The site considered here, on acetyl-CoA carboxylase from Lacticaseibacillus, posed a problem of mixed chemistry. Aromatic and aliphatic side chains lay among charged and polar ones across strands, helices and loops, so a binder had to cover nonpolar surface while accommodating groups that would otherwise be solvated.

The target sequence was: MNKDAKIICDRIDQHFHPRRNHQYHIDVVNVSFLGKFNFFYKDMSKTERQRSIPLHSVESQDIEYLQQILRGISEHTNLSFEFHGFINGERWASNDRIIERQPSEMELSDGNPF

The starting design was a 94-residue minibinder: MKELLKKLLGNPSDYEVLILPIKKGPIPATAINKDFDDDYDLYVAFIKRKGSPEGPLVLVVKTPDGELFAIPLSRDMSNEEVRRELERLIEEAQ

Structure prediction before any mutation:
């Protein structure tokens, strides 16, 4: 298993205690100006405050390397991914499909920098 | 502070960083940054590569274990744009 994927999977296991009425996923944040991909475990609930738990920061801008990490995580867990901070129209290296990213808060705002 | 920047930036000599005097109150409520446990330290920084006239505002999350994560909060902005937005936020908080 890729070393970064193993760190992420181990940290998922430390925090993964599934509860009724909770939904979970992994946020993958591309911080391109720092050359990093940041991973967060997101815990969503209708009845409690939602939580984000930082998992790992990967020092890379290489999409192919990211795909190796995601493959390793997918073999370990059924959690889905949400992608943030990727450029509109950016594509996966393996199959040339567009990365289906979430709109950022910056894209949903009225141009205010916050 | 210098040690924090090394962990976040890797090579801090390539960047200009300003930690802003903004705490939870002055930052507009957004979905990006409200869900962290109280044990985490949150900072807002303006970060530019040296030689660049612009850079983003960034939320920096410090875990209890001392790890750092960055989350972009804005498009690239100039020093003047950041100054104006800070002034606007301070006025609106009153």
């Amino acid at each position: 298993m890729n070393k970064d994927a193993k760190i992420i999977c181990d940290r998922i296991d430390q925090h993964f205690h599934p509860r009724r009425n909770h939904q979970y996923h992994i946020d993958v944040v591309n911080v391109s100006f720092l050359g990093k991909f940041n991973f967060f475990y997101k815990d969503m609930s209708k009845t409690e405050r939602q939580r984000s738990i930082p998992l790992h920061s990967v020092e890379s801008q290489d999409i192919e390397y990211l795909q190796q990490i995601l493959r390793g995580i997918s073999e370990h867990t059924n959690l889905s991914f949400e992608f943030h901070g990727f450029i509109n129209g950016e594509r996966w290296a393996s199959n040339d499909r567009i990365i289906e990213r979430q709109p950022s808060e910056m894209e949903l705002s009225d141009g205010n920098p916050f | 502070m210098k040690e924090l920047l090394k962990k976040l930036l890797g090579n801090p000599s390539d960047y200009e960083v300003l930690i802003l005097p903004i705490k939870k109150g002055p930052i507009p409520a957004t979905a990006i940054n409200k869900d962290f446990d109280d044990d985490y330290d949150l900072y807002v920084a303006f970060i530019k590569r040296k030689g660049s006239p612009e850079g983003p505002l960034v939320l920096v999350v410090k875990t209890p274990d001392g790890e750092l994560f960055a989350i972009p909060l804005s498009r690239d902005m100039s020093n003047e744009e950041v100054r104006r937005e800070l002034e606007r936020l301070i006025e609106e908080a009153q």

None of the binders was made or assayed, and all structures and outcomes were computed. Each substitution was placed in the best design so far, termed the parent sequence.

## Trial 1: F36H

With F36H, the complex was predicted to be about as stable as before. In a binder loop, Phe36 had lain against target Phe40, Ser52 and Pro54, its backbone hydrogen-bonded to Arg49. Histidine instead met target Arg51 in a shifted pose, and binder Glu67 gained a hydrogen bond to target His56. The new contacts may have offset those lost, and the parent sequence was retained.

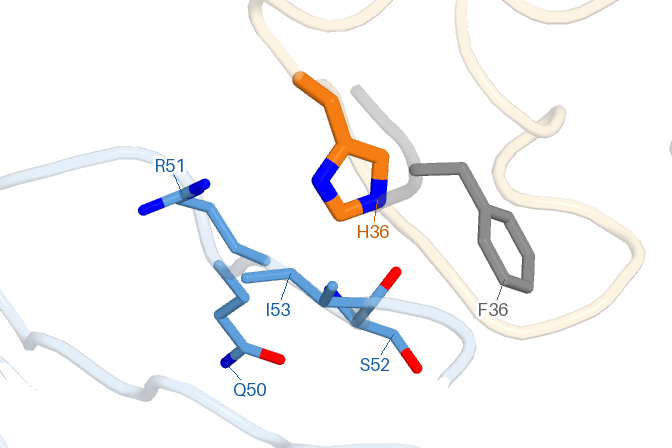
F36H near target Gln50, Arg51, Ser52 and Ile53, with the old binder overlaid on the new pose (old side chain gray, new orange, target residues blue). Each close-up shows one of several predicted models, with close polar atoms joined by dashes; a bond that most other predictions lack is treated as absent in the text.

## Trial 2: E67R

E67R, when placed in the parent sequence, shifted predicted binding very unfavorably. Glu67, on the binder's fourth strand, had formed a salt bridge with target Arg11, and the variant could not be placed reliably. Reversing the charge probably turned that attraction into repulsion.

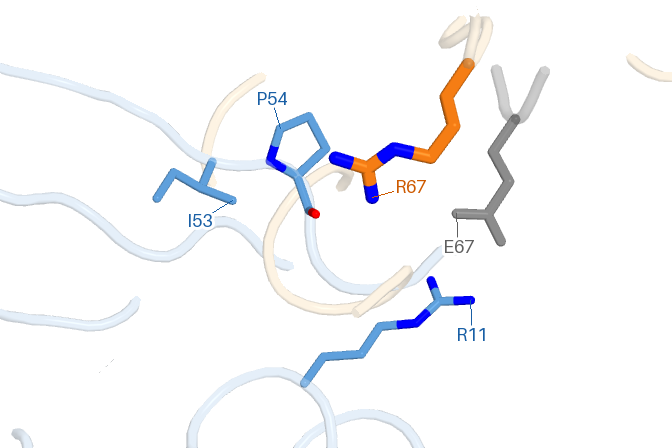
E67R overlaid on the earlier pose, with target Arg11, Ile53 and Pro54.

## Trial 3: P28L

Relative to the parent sequence, P28L made the modelled interaction neither appreciably stronger nor weaker. Neither residue at this loop position kept a steady contact with the target, which may explain the indifference. Binder Ser74 gained a contact with target Met106, but the substitution was not kept.

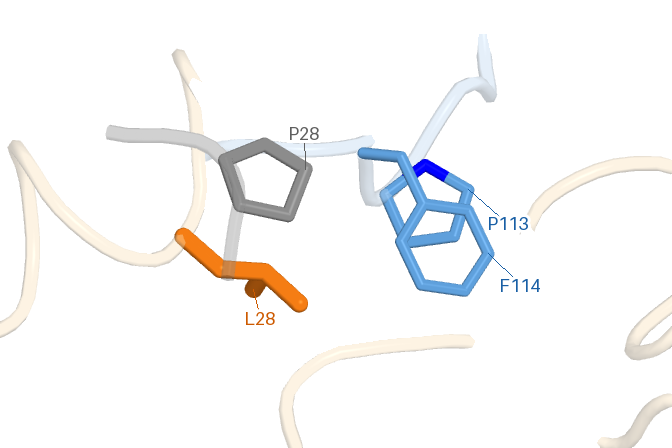
P28L with target Pro113 and Phe114.

## Trial 4: T30S

Once the binder acquired T30S, the complex was predicted to be more stable, and the substitution entered the parent sequence. It removed a methyl group from a loop residue that had no persistent target contact before or after. The contacts did not explain the gain.

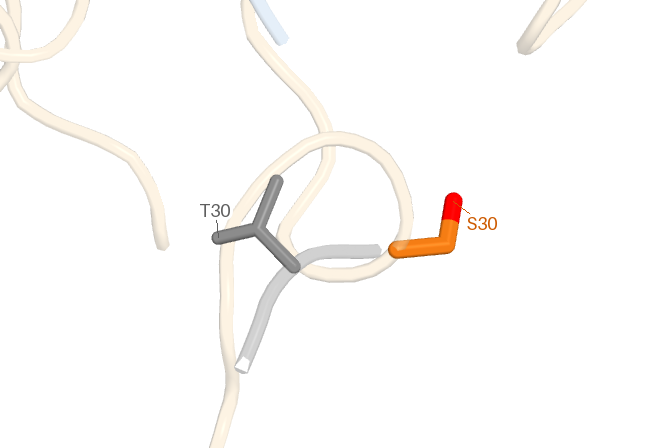
T30S with the old binder overlaid on the new pose and no target residue near enough to draw.

## Trial 5: F36V

Introducing F36V shifted computed binding unfavorably. Valine still touched target Ser52 and made a backbone hydrogen bond to Arg49, but lacked the phenylalanine's contacts with target Phe40 and Pro54. Binder Asp35 also lost its salt bridge to target Lys42. The short, branched side chain apparently could not span the surface covered by the ring.

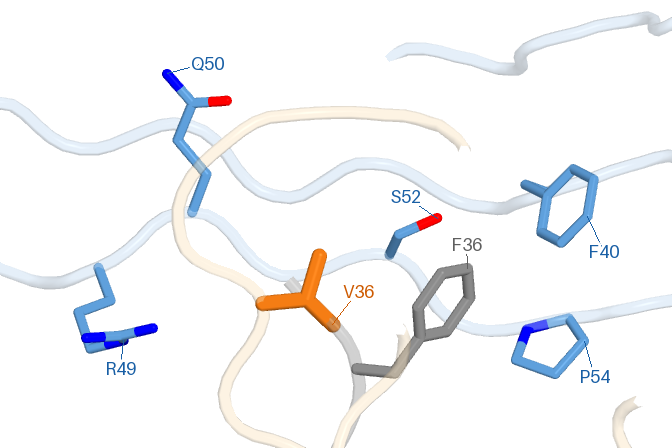
F36V with target Phe40, Arg49, Gln50, Ser52 and Pro54.

## Trial 6: F69L

Compared with the parent sequence, F69L made the predicted interaction far weaker. From the binder's fourth strand, Phe69 had contacted target Asn38, Phe40 and the stretch from Pro54 to Ser57. No dependable pose emerged with leucine, suggesting that this patch required the breadth of a ring as well as hydrophobicity.

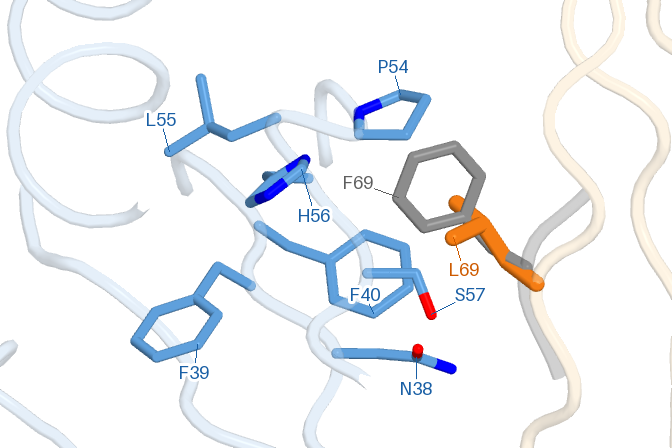
F69L with target Asn38 to Phe40 and Pro54 to Ser57.

## Trial 7: L8Y

With L8Y, the complex was expected to be much less stable. Leu8, in the binder's first helix, had rested against target Leu34 and made a backbone hydrogen bond to target Lys36. The larger, more polar tyrosine may not have fitted there, although the variant's placement was too uncertain to show this.

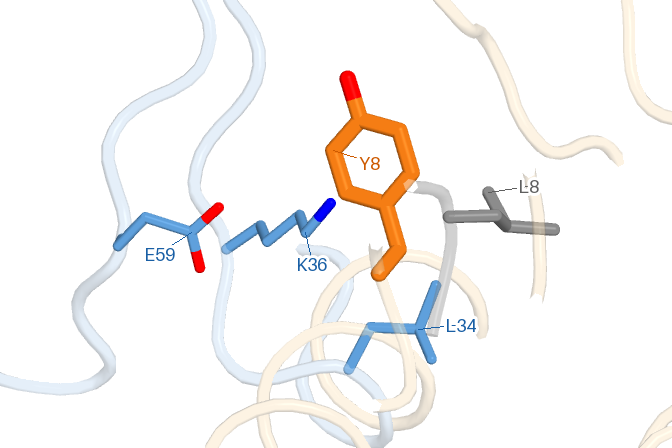
L8Y overlaid on the earlier pose, with target Leu34, Lys36 and Glu59.

## Trial 8: S74F

In the parent sequence, S74F had an unfavorable effect on predicted binding. Phenylalanine preserved the loop serine's contact with target Met106 and also reached Phe114, but binder Leu73 and Glu85 lost their own contacts with that target residue. The ring seemed to displace existing packing.

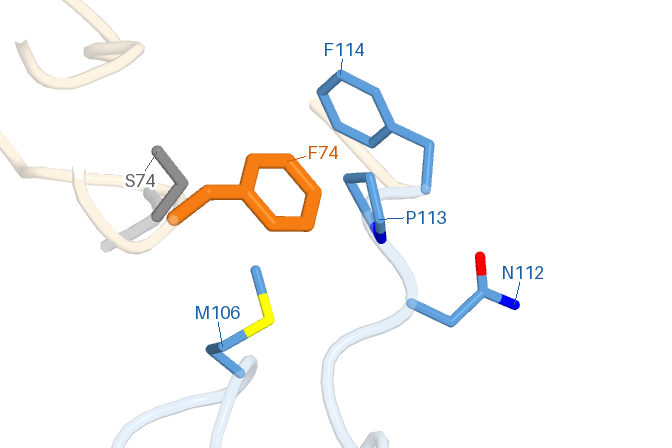
S74F with target Met106, Asn112, Pro113 and Phe114.

## Trial 9: I71A

Relative to the parent sequence, I71A greatly weakened the modelled interaction. Ile71, on the binder's fourth strand, had lain against target Phe40, and the alanine variant had no trustworthy pose. Truncation to a methyl group plausibly left a gap beside a ring that binder Phe36 and Phe69 also engaged.

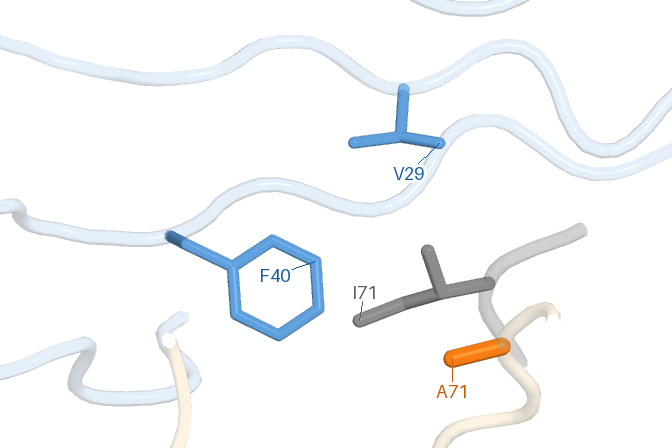
I71A with target Val29 and Phe40.

## Trial 10: D38L

When the binder acquired D38L, the computed complex became less stable. The loop aspartate had only grazed target Arg49, and leucine made no lasting contact, while binder Lys34 lost its backbone hydrogen bond to that arginine. The acid may have helped position the loop or complemented the nearby positive charge.

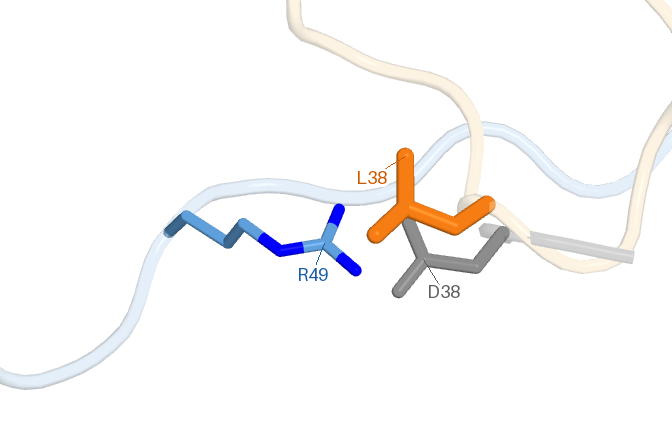
D38L with target Arg49.

## Trial 11: K34W

K34W shifted predicted binding favorably and was carried forward. Lysine had offered a backbone hydrogen bond to target Arg49, whereas tryptophan reached from the loop to target Asp27, Val29, Phe40 and His84 and hydrogen-bonded to Glu105. Binder Leu73 also gained a main-chain hydrogen bond with target Met106. The indole, a broad surface bearing a hydrogen-bond donor, probably suited this mixed patch well enough to outweigh losses that included the salt bridge from binder Asp35 to target Lys42.

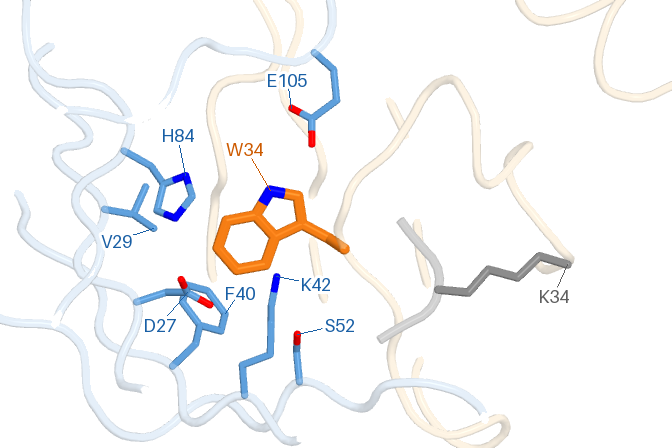
K34W with the old binder overlaid on the new pose, near target Asp27, Val29, Phe40, Lys42, His84 and Glu105.

## Trial 12: S74L

Against the new parent sequence, S74L made the predicted interaction weaker. Leucine added target Pro113 to the serine's contact with Met106, but the pose moved and binder Leu73 lost its main-chain bond to target Met106. As with phenylalanine, bulk here appeared to come at the expense of neighboring contacts.

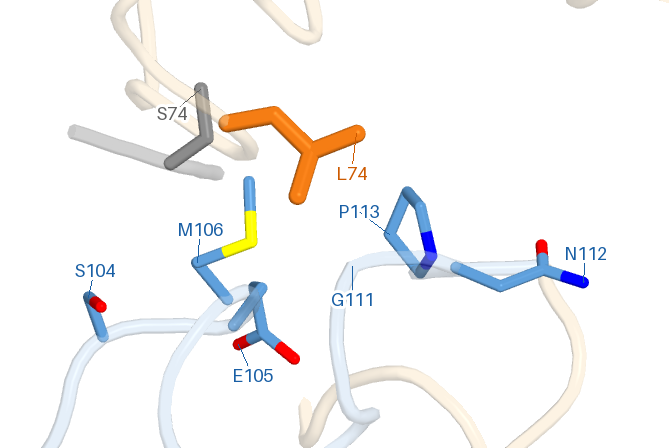
S74L with target Ser104 to Met106 and Gly111 to Pro113.

## Trial 13: L9F

With L9F, the complex was predicted to be less stable. Leu9, in the binder's first helix, had scarcely reached target Leu34, and phenylalanine made fuller contact. Elsewhere, binder Asp37 gained a salt bridge to target Arg51, while binder Glu85 lost touch with target Met106. These changes offered no clear explanation for the decline.

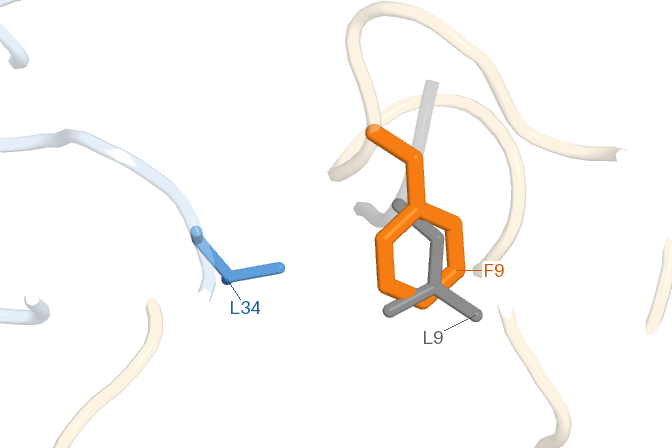
L9F with target Leu34.

## Trial 14: F36P

Placing F36P in the parent sequence shifted modelled binding sharply for the worse. Contacts with target Phe40, Ser52 and Pro54 gave way to a glancing one with Arg49. The pose changed, and binder Trp34 parted from target Asp27, Val29 and His84. Proline both removed the aromatic ring and constrained the backbone, which probably disturbed the surrounding loop.

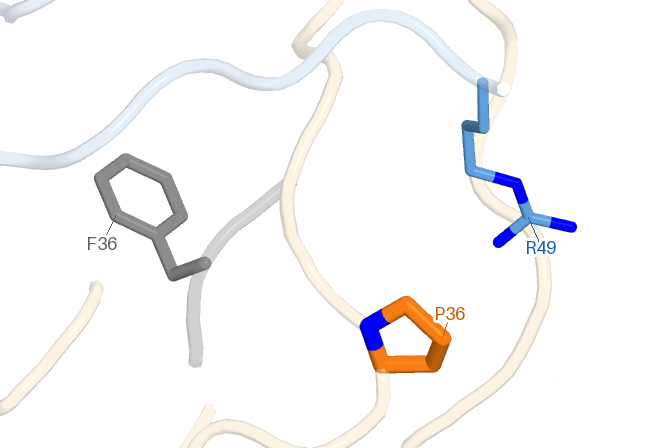
F36P with the old binder overlaid on the new pose, near target Arg49.

## Trial 15: I47A

Relative to the parent sequence, I47A made the computed interaction much weaker. Alanine, like isoleucine, touched target Phe33 from the binder's second strand, yet binder Leu73, Ser74 and Glu85 all lost contact with target Met106. Reduced packing, perhaps also within the binder, may have had distant effects, although the local contact alone did not account for so large a loss.

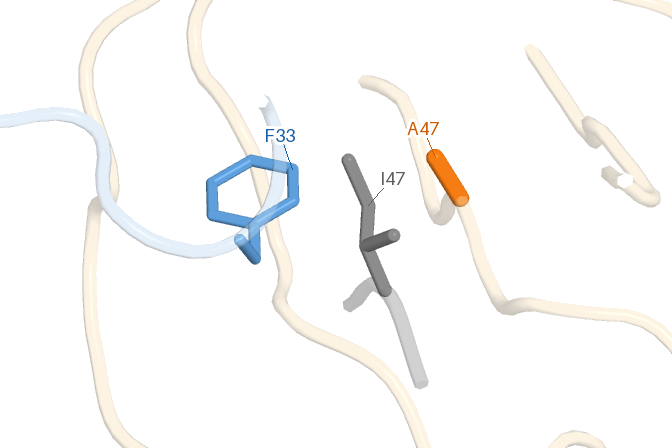
I47A with target Phe33.

## Trial 16: D35S

Once the binder acquired D35S, the complex was predicted to be more stable, and the variant became the parent sequence. Aspartate had contacted target Arg49 and Gln50, forming a salt bridge with the former. Serine hydrogen-bonded to Arg49 and the backbone of Gln50, and kept the main-chain bond to target Ser52. A small hydroxyl group may have satisfied this polar loop at a lower cost in desolvation.

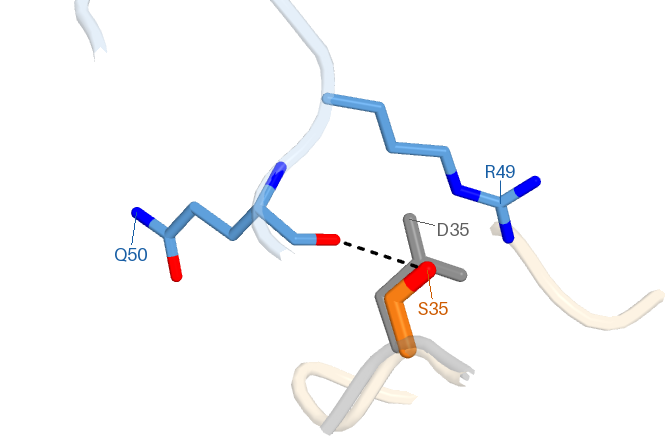
D35S with target Arg49 and Gln50.

## Trial 17: E85L

E85L left predicted binding about where it was and was not adopted. Glu85, in the binder's second helix, had touched target Met106 while lying near the like charge of Asp110. Leucine instead met target Asn112, Pro113 and Phe114. Binder Trp34 regained a hydrogen bond to target Glu105, but binder Asn33 lost its bonding to that residue, so gains and losses may have cancelled.

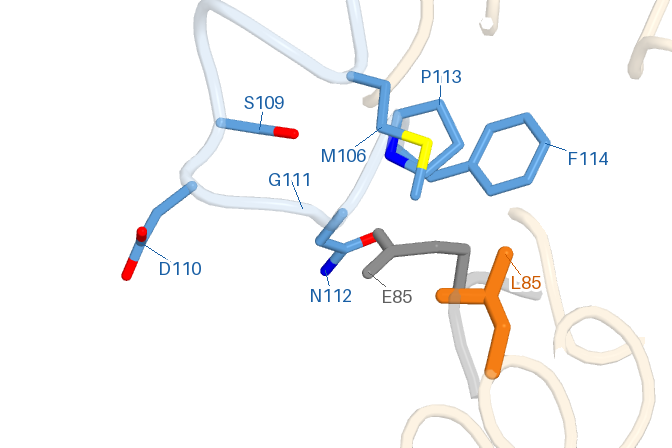
E85L with target Met106 and Ser109 to Phe114.

## The resulting interface

The best design overall was T30S+K34W+D35S, predicted to bind far better than the starting design.

Its sequence was: MKELLKKLLGNPSDYEVLILPIKKGPIPASAINWSFDDDYDLYVAFIKRKGSPEGPLVLVVKTPDGELFAIPLSRDMSNEEVRRELERLIEEAQ

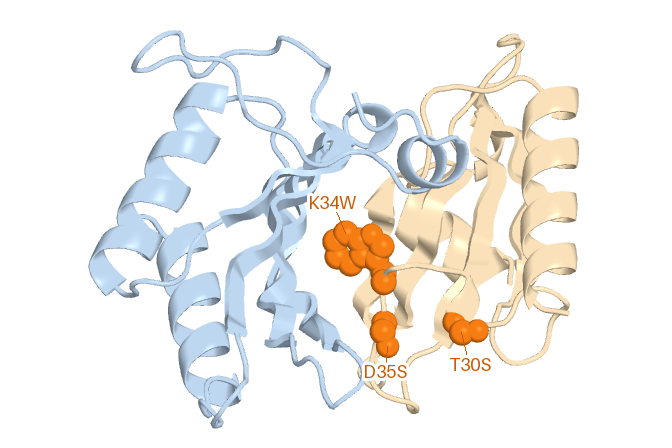
The final complex, with the target pale blue, the binder pale orange and the side chains of T30S+K34W+D35S as orange spheres.

The predictions favored a nonpolar cluster around target Phe40, supplied by binder Trp34, Phe36, Phe69 and Ile71. Position 69 preferred phenylalanine to leucine, and position 71 needed more than a methyl group. Position 36 tolerated histidine but not valine or proline, consistent with a preference for a flat ring. Beside target Phe33 and Leu34, the binder fared best with the aliphatic Ile47, Leu8 and Leu9.

Among the binder's polar positions, the predictions favored an acid at 67 facing target Arg11, aspartate at 38, serine at 35 for hydrogen bonding to target Arg49 and Gln50, and serine at 30 for reasons that remained unclear. They disfavored reversing the charge at 67, truncating the isoleucines at 47 and 71, placing aromatic rings at 8 or 9, and replacing the small Ser74 with a bulky hydrophobic residue.